# Designing an antibody Fv against a DUF6950 protein

An arginine projects from a lysine-rich helix of the target, a DUF6950 domain-containing protein from Hyphomicrobiales. Its side chain offers both a positive charge and a long surface to rest against. This helix and its flanking loops form the site for a series of antibody Fv variants. All structures and binding effects here come from computation, with nothing measured in an experiment.

Target sequence: MKHPDWEKRLVAVTERHLRTPCVWGEDDCLLTVADAIEAMTGTDHAADIRGKYKSKTGAYRLIKKRGYPDLASVLGSLFEGIPPAIAMRGDVGIYDSTAGYFTEYGFALKADDGLRFIPRTMVDKAFKVT

Starting design: VH: QVQLQESGPGLVKPSETLSLTCTVSGFSVSNADWHWVRQAPGKGLEWLGVIYLKGLTDYNTPFTSRLTISVDTSKNQFSLKLSSVTAADTAVYYCAREDDFYLAHWGQGTLVTVSS VL: EIVLTQSPDFQSVTPKEKVTITCRASQSVFDGLHWYQQKPDQSPKLLIKHADKLESGIPSRFSGSGSGTDFTLTINSLEAEDAATYYCQQIGGPPMTFGQGTKLEIK

Predicted starting complex, target first:
Amino acid sequence: MKHPDWEKRLVAVTERHLRTPCVWGEDDCLLTVADAIEAMTGTDHAADIRGKYKSKTGAYRLIKKRGYPDLASVLGSLFEGIPPAIAMRGDVGIYDSTAGYFTEYGFALKADDGLRFIPRTMVDKAFKVT
Amino acid sequence: QVQLQESGPGLVKPSETLSLTCTVSGFSVSNADWHWVRQAPGKGLEWLGVIYLKGLTDYNTPFTSRLTISVDTSKNQFSLKLSSVTAADTAVYYCAREDDFYLAHWGQGTLVTVSS
Amino acid sequence: EIVLTQSPDFQSVTPKEKVTITCRASQSVFDGLHWYQQKPDQSPKLLIKHADKLESGIPSRFSGSGSGTDFTLTINSLEAEDAATYYCQQIGGPPMTFGQGTKLEIK
Repeated sequence: MKHPDWEKRLVAVTERHLRTPCVWGEDDCLLTVADAIEAMTGTDHAADIRGKYKSKTGAYRLIKKRGYPDLASVLGSLFEGIPPAIAMRGDVGIYDSTAGYFTEYGFALKADDGLRFIPRTMVDKAFKVT
Repeated sequence: QVQLQESGPGLVKPSETLSLTCTVSGFSVSNADWHWVRQAPGKGLEWLGVIYLKGLTDYNTPFTSRLTISVDTSKNQFSLKLSSVTAADTAVYYCAREDDFYLAHWGQGTLVTVSS
Repeated sequence: EIVLTQSPDFQSVTPKEKVTITCRASQSVFDGLHWYQQKPDQSPKLLIKHADKLESGIPSRFSGSGSGTDFTLTINSLEAEDAATYYCQQIGGPPMTFGQGTKLEIK
């Protein structure tokens, strides 16, 4: 259940990550999406993996340990899949096997030096955050 | 006390499938990540693959088309099948349990010879 | 794949001497580097975990150091039973890889 002021909280978490470099295990594409969800809902779905891996490959090893072959299956275990065309600000998704979230400025993705935004029409899979 | 014991045929003919079983005692096979490692005579250690506690696998690149690792929870075992073997697959094969990115528990090893 | 390169490949040593074995990773593994001892006809035995943490039951003459790409195993005051082959290992960057091994012999 989203917090009553989830939109303001989503803006705040997005501003925090905007220029934060990608650091696997601290501020990467998995944890950036987890931070966005936590800001909106109060639940940290990544609490037990923060700081537990040092690389992209190490992150994917941990999700396989939990029984998930990829990030899409992780998101699908937490949230209902929806067509990307109906996804709204605050929903999450997958572009090119990388996790991101929808904002009023487009689909936010963690890049090496912060966030970049792609057109919403490029998103491969989307999931409704509730 | 965790104990691991490899078992299987010591001699396998070329082109056939090498099949080994690791029997786990003192710990549930469902609660850890399990590895196979081999060592050709006079050579170093070579990682083959892992089965994660939730059932997904990763295999070392040279073996992805030939290797299957599986678990039998009813017998508390995990196993290795390596198809289309050649003399280059002659080695001592070890099973091991992963503890926090390292292998603290190993079987005693079993020699498998690939020969006509 | 992360290649681990050990040095030396072989060393003949006198008891009571200090022995140093190095392991260099082709990419950073942070502190995710572990050391094993293997005696002839035996399974590998864990000595050092996470670069510098001594495994329970291992003599205190063994120690590890390093981080990132450069790691060292030290045997302070070598004993005869330390004649073995030593391997470094990582899995933080899959696939799991081992160094090529360092064989120690007693003079």

Residues are numbered sequentially along each chain, without an antibody numbering scheme. Each variant is built on and compared with the template, the best design so far.

In the starting model, the heavy chain meets target Arg61, Lys64 and Lys65 on the helix and reaches the loop beyond. The light chain touches target Lys54, Thr57 and Arg61.

## Heavy-chain Leu56 to Tyr, light-chain Phe30 to Tyr

Heavy-chain Leu56 lies against target Lys64, Gly67, Tyr68 and Pro69, while light-chain Phe30 rests on target Lys54. What happens when both become tyrosine?

Result: The variant ranks lower, and the starting design remains the template. No reliable binding pose emerges. Tyrosine may be too bulky for the leucine's place, but either substitution could be responsible.

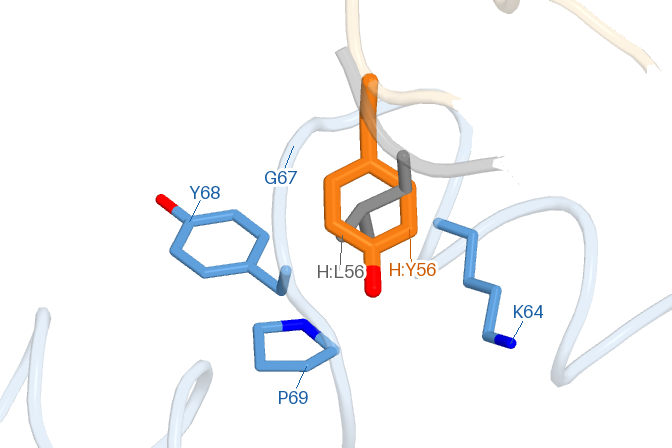
Heavy-chain Leu56 to Tyr, with the old side chain gray, the new one orange, and target Lys64, Gly67, Tyr68 and Pro69 blue. In every panel, a dashed line is a polar contact in that particular model; the description keeps to bonds found in a majority of the models.

## Heavy-chain Phe101 to Gln, light-chain Gly93 to Ser

Heavy-chain Phe101 leans on target Arg61, and light-chain Gly93 has no lasting contact. How does the design fare with polar side chains at both positions?

Result: Predicted affinity is higher, and this variant becomes the template. Light-chain Ser93 hydrogen-bonds to target Ser55, while heavy-chain Gln101 makes no consistent contact. The gain could reflect the new bond, removal of the ring, or both.

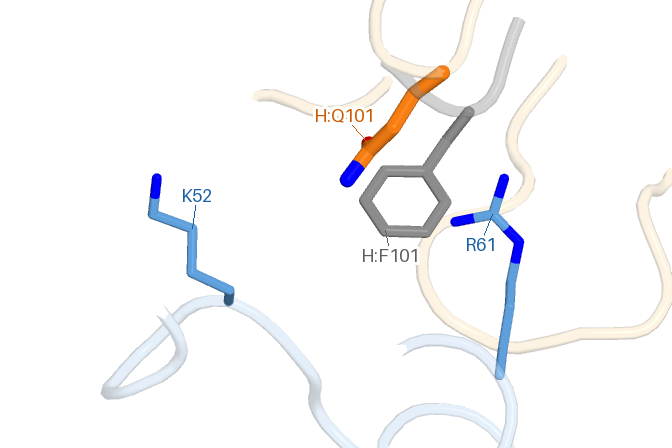
Heavy-chain Phe101 to Gln, with target Lys52 and Arg61.

## Heavy-chain Tyr52 to Arg

The ring of heavy-chain Tyr52, in CDR-H2, lies across target Arg61, Lys64 and Lys65. What does arginine do in its place?

Result: Predicted affinity is far lower, so the template keeps tyrosine. The complex cannot be modelled with confidence. Arginine probably gives up the ring's packing while bringing positive charge into an already positive cluster.

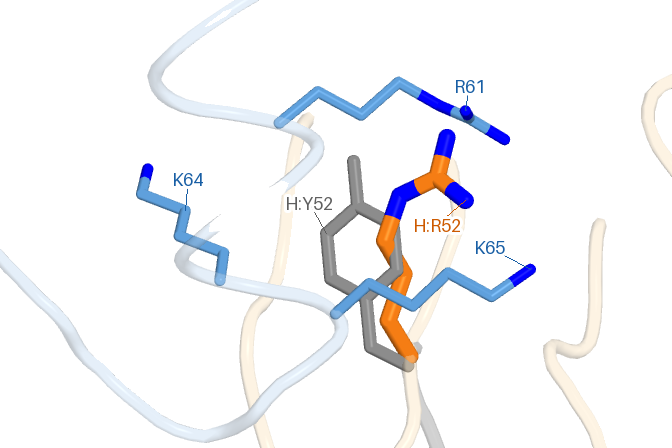
Heavy-chain Tyr52 to Arg, overlaid on the template's pose beside target Arg61, Lys64 and Lys65.

## Heavy-chain Glu98 to Tyr, light-chain Ser28 to His

Heavy-chain Glu98, in CDR-H3, forms a salt bridge with target Arg61. Light-chain Ser28 has no regular partner on the target. How do tyrosine and histidine compare?

Result: This pair comes out far behind in the prediction and is dropped. Its pose is uncertain. Losing the charge pairing with target Arg61 is the likelier cause, although the histidine is not tested separately.

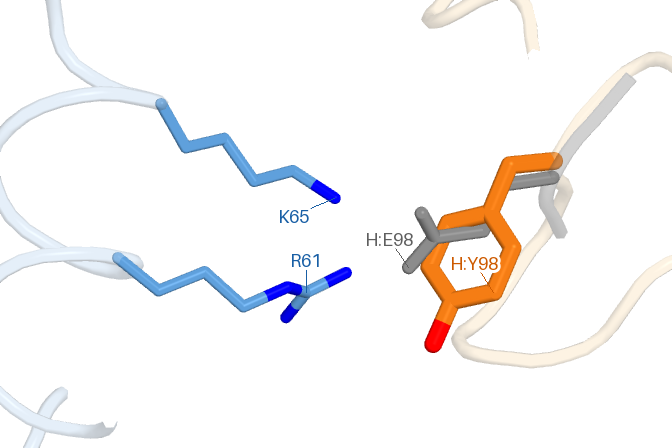
Heavy-chain Glu98 to Tyr, placed on the template's pose with target Arg61 and Lys65.

## Heavy-chain Ala104 to Asp, light-chain Ser93 to Gly

Heavy-chain Ala104 makes no sustained contact, and light-chain Ser93 hydrogen-bonds to target Ser55. What follows from placing aspartate at the first position and restoring glycine at the second?

Result: The variant ranks about the same, and the template is unchanged. The aspartate does not engage the target, and the glycine only grazes target Ser55. The serine's hydrogen bond therefore seems to add little, unless the aspartate offsets its loss.

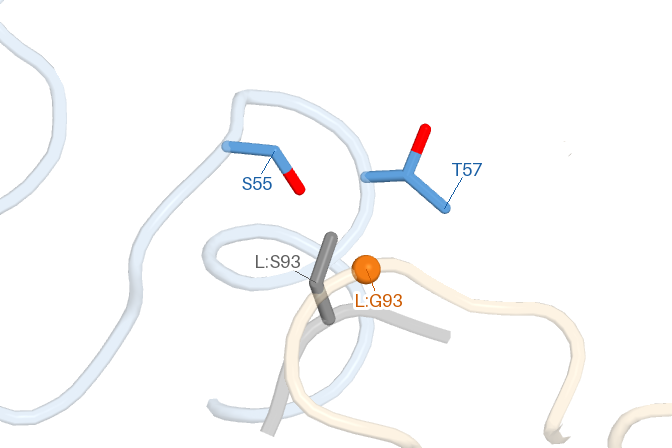
Light-chain Ser93 to Gly, with target Ser55 and Thr57.

## Heavy-chain Lys54 to Asp

Heavy-chain Lys54 sits against target Arg66 and Gly67, where the helix gives way to a loop. What is the effect of reversing its charge?

Result: The variant is a much poorer predicted binder, and lysine stays. With no dependable pose, contacts cannot explain why an acid fares badly beside so basic a surface. One possibility is that backbone carbonyls at the end of the helix favor a long, positive side chain and repel a carboxylate.

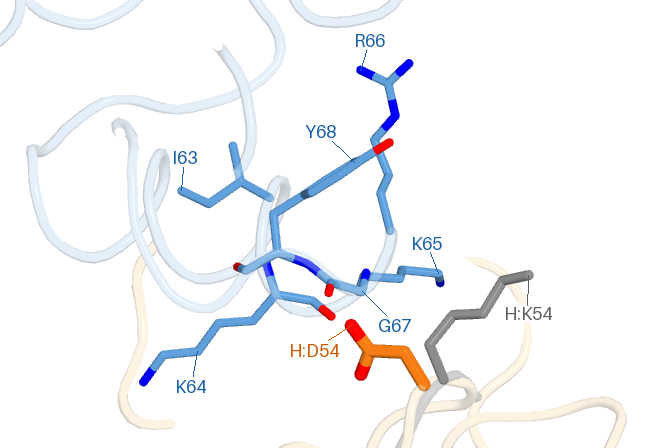
Heavy-chain Lys54 to Asp, overlaid on the template's pose along target Ile63 through Tyr68.

## Heavy-chain Tyr52 to Ala, light-chain Ser93 to Asn

Heavy-chain Tyr52 covers target Arg61, Lys64 and Lys65, and light-chain Ser93 bonds to target Ser55. Where do alanine and asparagine leave the design?

Result: It ranks far lower, and neither substitution is kept. No convincing pose is found. Alanine adds no charge, so lost ring packing could account for both variants at heavy-chain position 52, though the asparagine may contribute here.

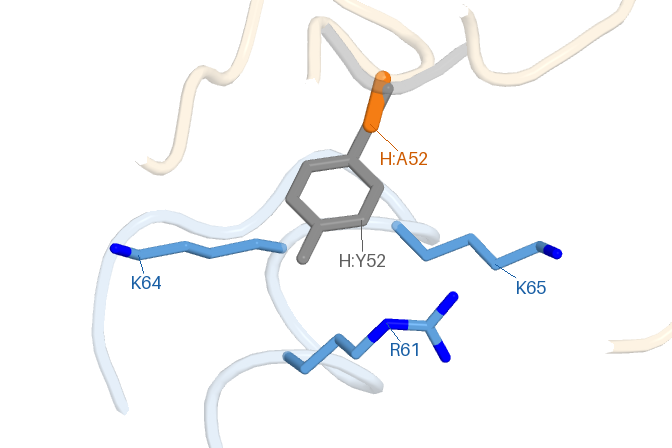
Heavy-chain Tyr52 to Ala, set on the template's pose with target Arg61, Lys64 and Lys65.

## Heavy-chain Leu53 to Ser, light-chain Gly92 to Leu

Heavy-chain Leu53 touches target Lys65 in the starting design but has no stable contact in the template. Light-chain Gly92 just brushes target Gly58. What comes of removing one leucine and adding another?

Result: The variant comes out ahead in the prediction and becomes the template. Heavy-chain Ser53 lightly touches target Lys65, and light-chain Leu92 skims target Lys52, Lys54 and Gly58. A backbone hydrogen bond also appears between heavy-chain Thr57 and target Lys64. The binder's loops may settle more closely, but neither substitution can be credited alone.

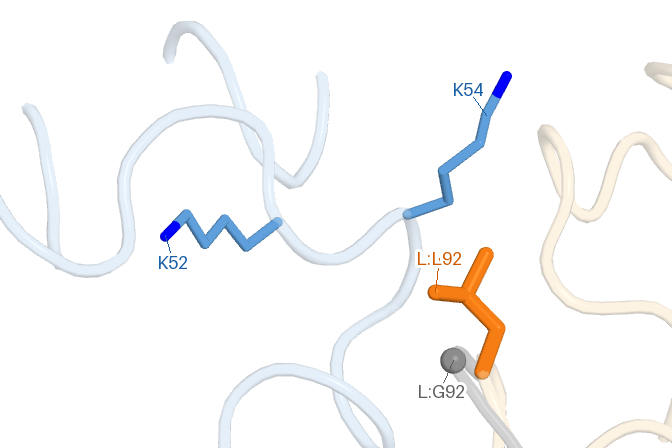
Light-chain Gly92 to Leu, with target Lys52 and Lys54.

## Light-chain Ile91 to Trp

Light-chain Ile91, in CDR-L3, presses against target Arg61. How does the broader surface of tryptophan perform there?

Result: Predicted affinity is much lower, and isoleucine is retained. Tryptophan still lies against target Arg61, so the contacts alone do not explain the drop. Its bulk may disturb the other binder residues gathered around that arginine.

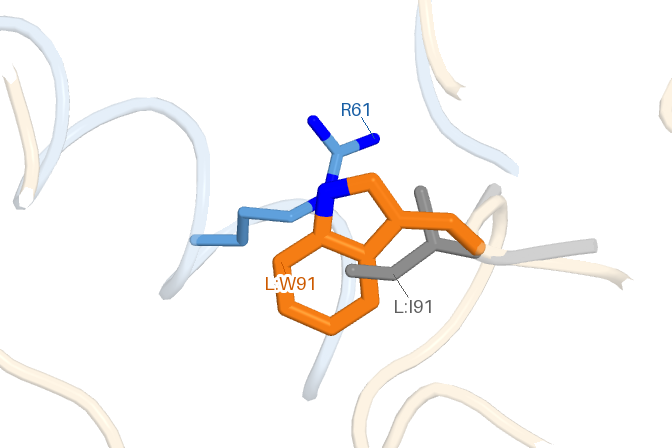
Light-chain Ile91 to Trp, with target Arg61.

## Light-chain Phe30 to Thr

Light-chain Phe30, in CDR-L1, rests on target Lys54. What changes when a small polar residue replaces the ring?

Result: This is a far better predicted binder, and it becomes the template. Threonine touches the same target lysine, so no new partner accounts for the gain. A smaller side chain with a hydroxyl may suit this charged spot, or leave more room for light-chain Leu92.

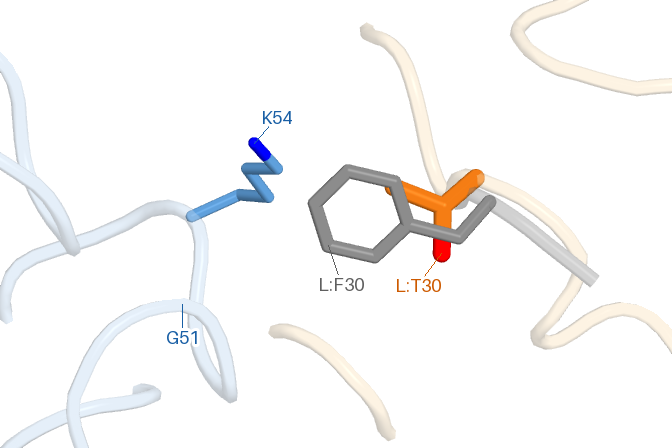
Light-chain Phe30 to Thr, with target Gly51 and Lys54.

## Light-chain Pro94 to Ser

Light-chain Pro94 nestles against target Thr57 and Arg61 and makes a backbone hydrogen bond to that threonine. How does serine compare?

Result: Serine ranks far lower, so proline stays. The backbone bond survives, but the packing is lost. The proline ring probably matters as a contact surface, and may also hold CDR-L3 in shape.

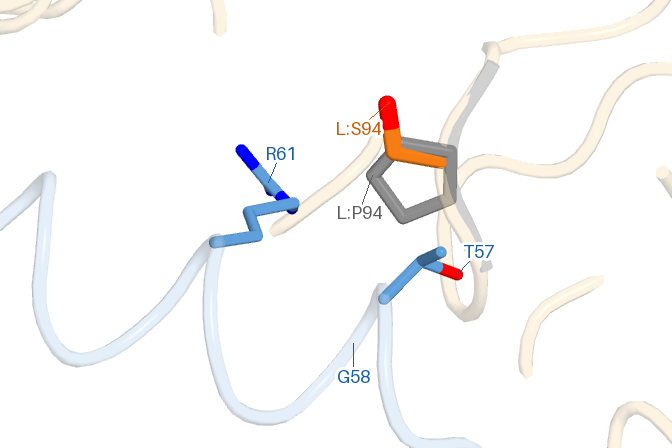
Light-chain Pro94 to Ser, with target Thr57, Gly58 and Arg61.

## Heavy-chain Asp58 to Tyr

Heavy-chain Asp58 lies against target Lys64 and forms a salt bridge with it. What happens with an aromatic side chain here?

Result: The variant falls far behind in the prediction and is set aside. Its placement on the target is unresolved. Tyrosine cannot balance the lysine's charge and needs more room, and either could explain the loss.

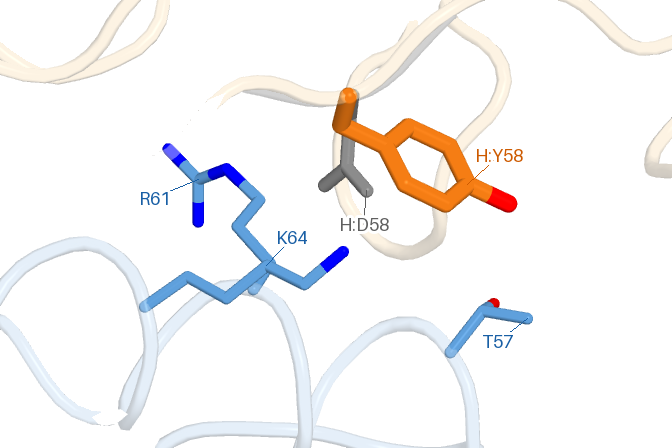
Heavy-chain Asp58 to Tyr, overlaid on the template's pose with target Thr57, Arg61 and Lys64.

## Heavy-chain Leu56 to Ile, light-chain Ser93 to Gln

Heavy-chain Leu56 fits against target Lys64, Gly67, Tyr68 and Pro69, while light-chain Ser93 bonds to target Ser55. What do an isomer of leucine and a longer polar residue bring?

Result: Predicted affinity is far lower, and the template stands. The isoleucine loses target Tyr68, and the glutamine touches target Ser55 without a hydrogen bond. Backbone bonds also vanish between heavy-chain Thr57 and target Lys64, and between light-chain Pro94 and target Thr57. Altered branching or added length may shift the whole fit, but their effects cannot be separated.

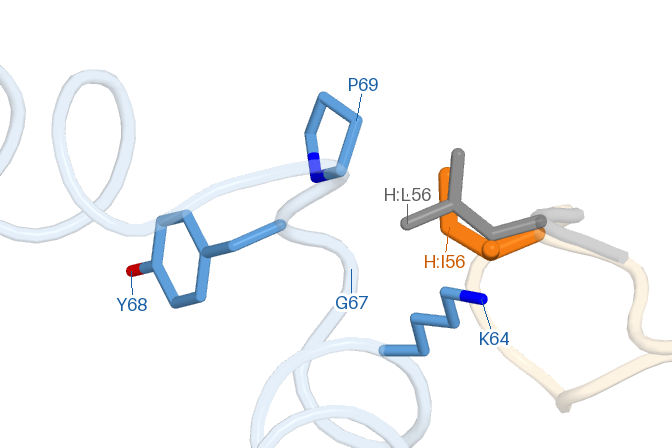
Heavy-chain Leu56 to Ile, with target Lys64, Gly67, Tyr68 and Pro69.

## Heavy-chain Lys54 to Glu, heavy-chain Asp58 to Asn

Heavy-chain Lys54 contacts target Arg66 and Gly67, and heavy-chain Asp58 pairs with target Lys64. What if the first charge is reversed and the second neutralized?

Result: The combination is a much poorer predicted binder and is not carried forward. It yields no trustworthy pose. Alongside the earlier single substitutions at these positions, this suggests that the placement of each charge matters, though either change could dominate.

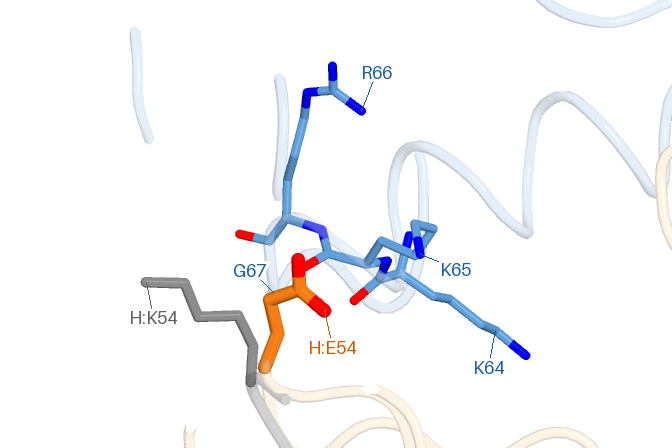
Heavy-chain Lys54 to Glu, placed on the template's pose with target Lys64, Lys65, Arg66 and Gly67.

## Light-chain Leu92 to Arg, light-chain Ser93 to Ala

In the current template, light-chain Leu92 rests against target Lys54, and light-chain Ser93 bonds to target Ser55. How do arginine and alanine fare?

Result: They rank far lower, leaving the template in place. The arginine only skims target Lys52, Tyr53, Lys54 and Gly58, and the alanine scarcely reaches target Ser55, although light-chain Pro94 gains contact with target Gly58. Since an earlier variant loses the serine's bond with little effect, lost leucine packing and repulsion from the target lysines seem the likelier causes, but neither is isolated.

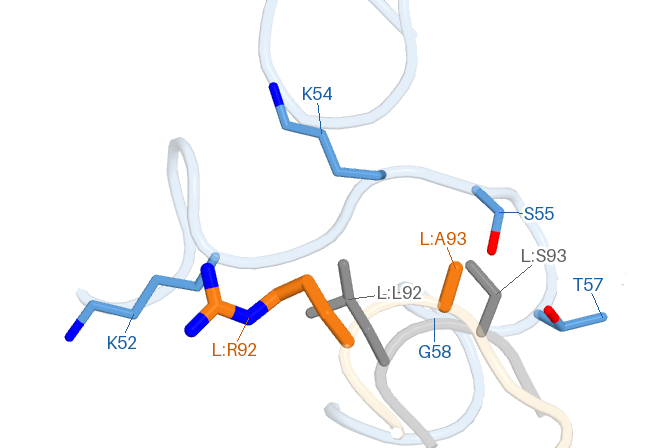
Light-chain Leu92 to Arg and Ser93 to Ala, with target Lys52, Lys54, Ser55, Thr57 and Gly58.

## The substitutions carried forward

The best design overall is the template established by light-chain Phe30 to Thr. It also carries heavy-chain Leu53 to Ser and Phe101 to Gln, and light-chain Gly92 to Leu and Gly93 to Ser. It ranks far higher than the start, and its interface is modelled with confidence.

Final design: VH: QVQLQESGPGLVKPSETLSLTCTVSGFSVSNADWHWVRQAPGKGLEWLGVIYSKGLTDYNTPFTSRLTISVDTSKNQFSLKLSSVTAADTAVYYCAREDDQYLAHWGQGTLVTVSS VL: EIVLTQSPDFQSVTPKEKVTITCRASQSVTDGLHWYQQKPDQSPKLLIKHADKLESGIPSRFSGSGSGTDFTLTINSLEAEDAATYYCQQILSPPMTFGQGTKLEIK

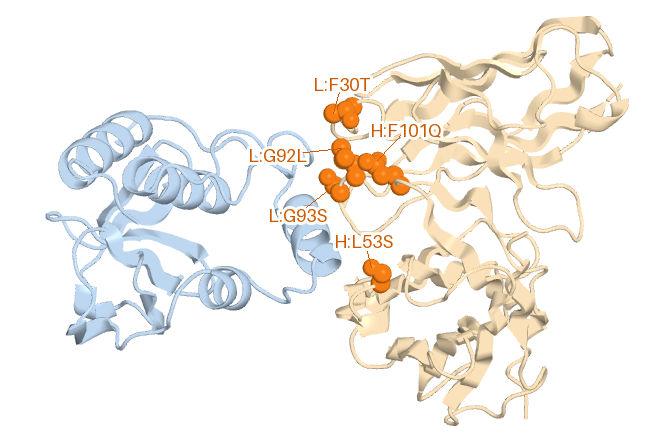
The final complex, with the target pale blue, the binder pale orange, and side chains that differ from the start as orange spheres.

## What this target wants from a binder

The predictions favor acids placed directly opposite the helix's positive charges: heavy-chain Glu98 at target Arg61, heavy-chain Asp58 at target Lys64, and heavy-chain Asp33, which is never varied, at target Lys65. They also favor an aromatic ring across those target residues at heavy-chain position 52, lysine at heavy-chain position 54 by the helix end, and leucine at heavy-chain position 56 against the following loop. The backbone bond from heavy-chain Thr57 to target Lys64 accompanies this fit.

On the light chain, the predictions favor compact nonpolar side chains, Ile91 and Pro94, against target Arg61. Light-chain Thr30 and Leu92 meet target Lys54, with the small threonine strongly preferred to phenylalanine. Light-chain Ser93 bonds to target Ser55, though glycine appears acceptable there.

The predictions argue against removing the salt-bridging acids, stripping the rings from heavy-chain Tyr52 or light-chain Pro94, enlarging light-chain Ile91 to tryptophan, or pointing arginine at the target's lysines. Acid is also disfavored at heavy-chain position 54, so even on this positive surface, each negative charge needs a suitable place.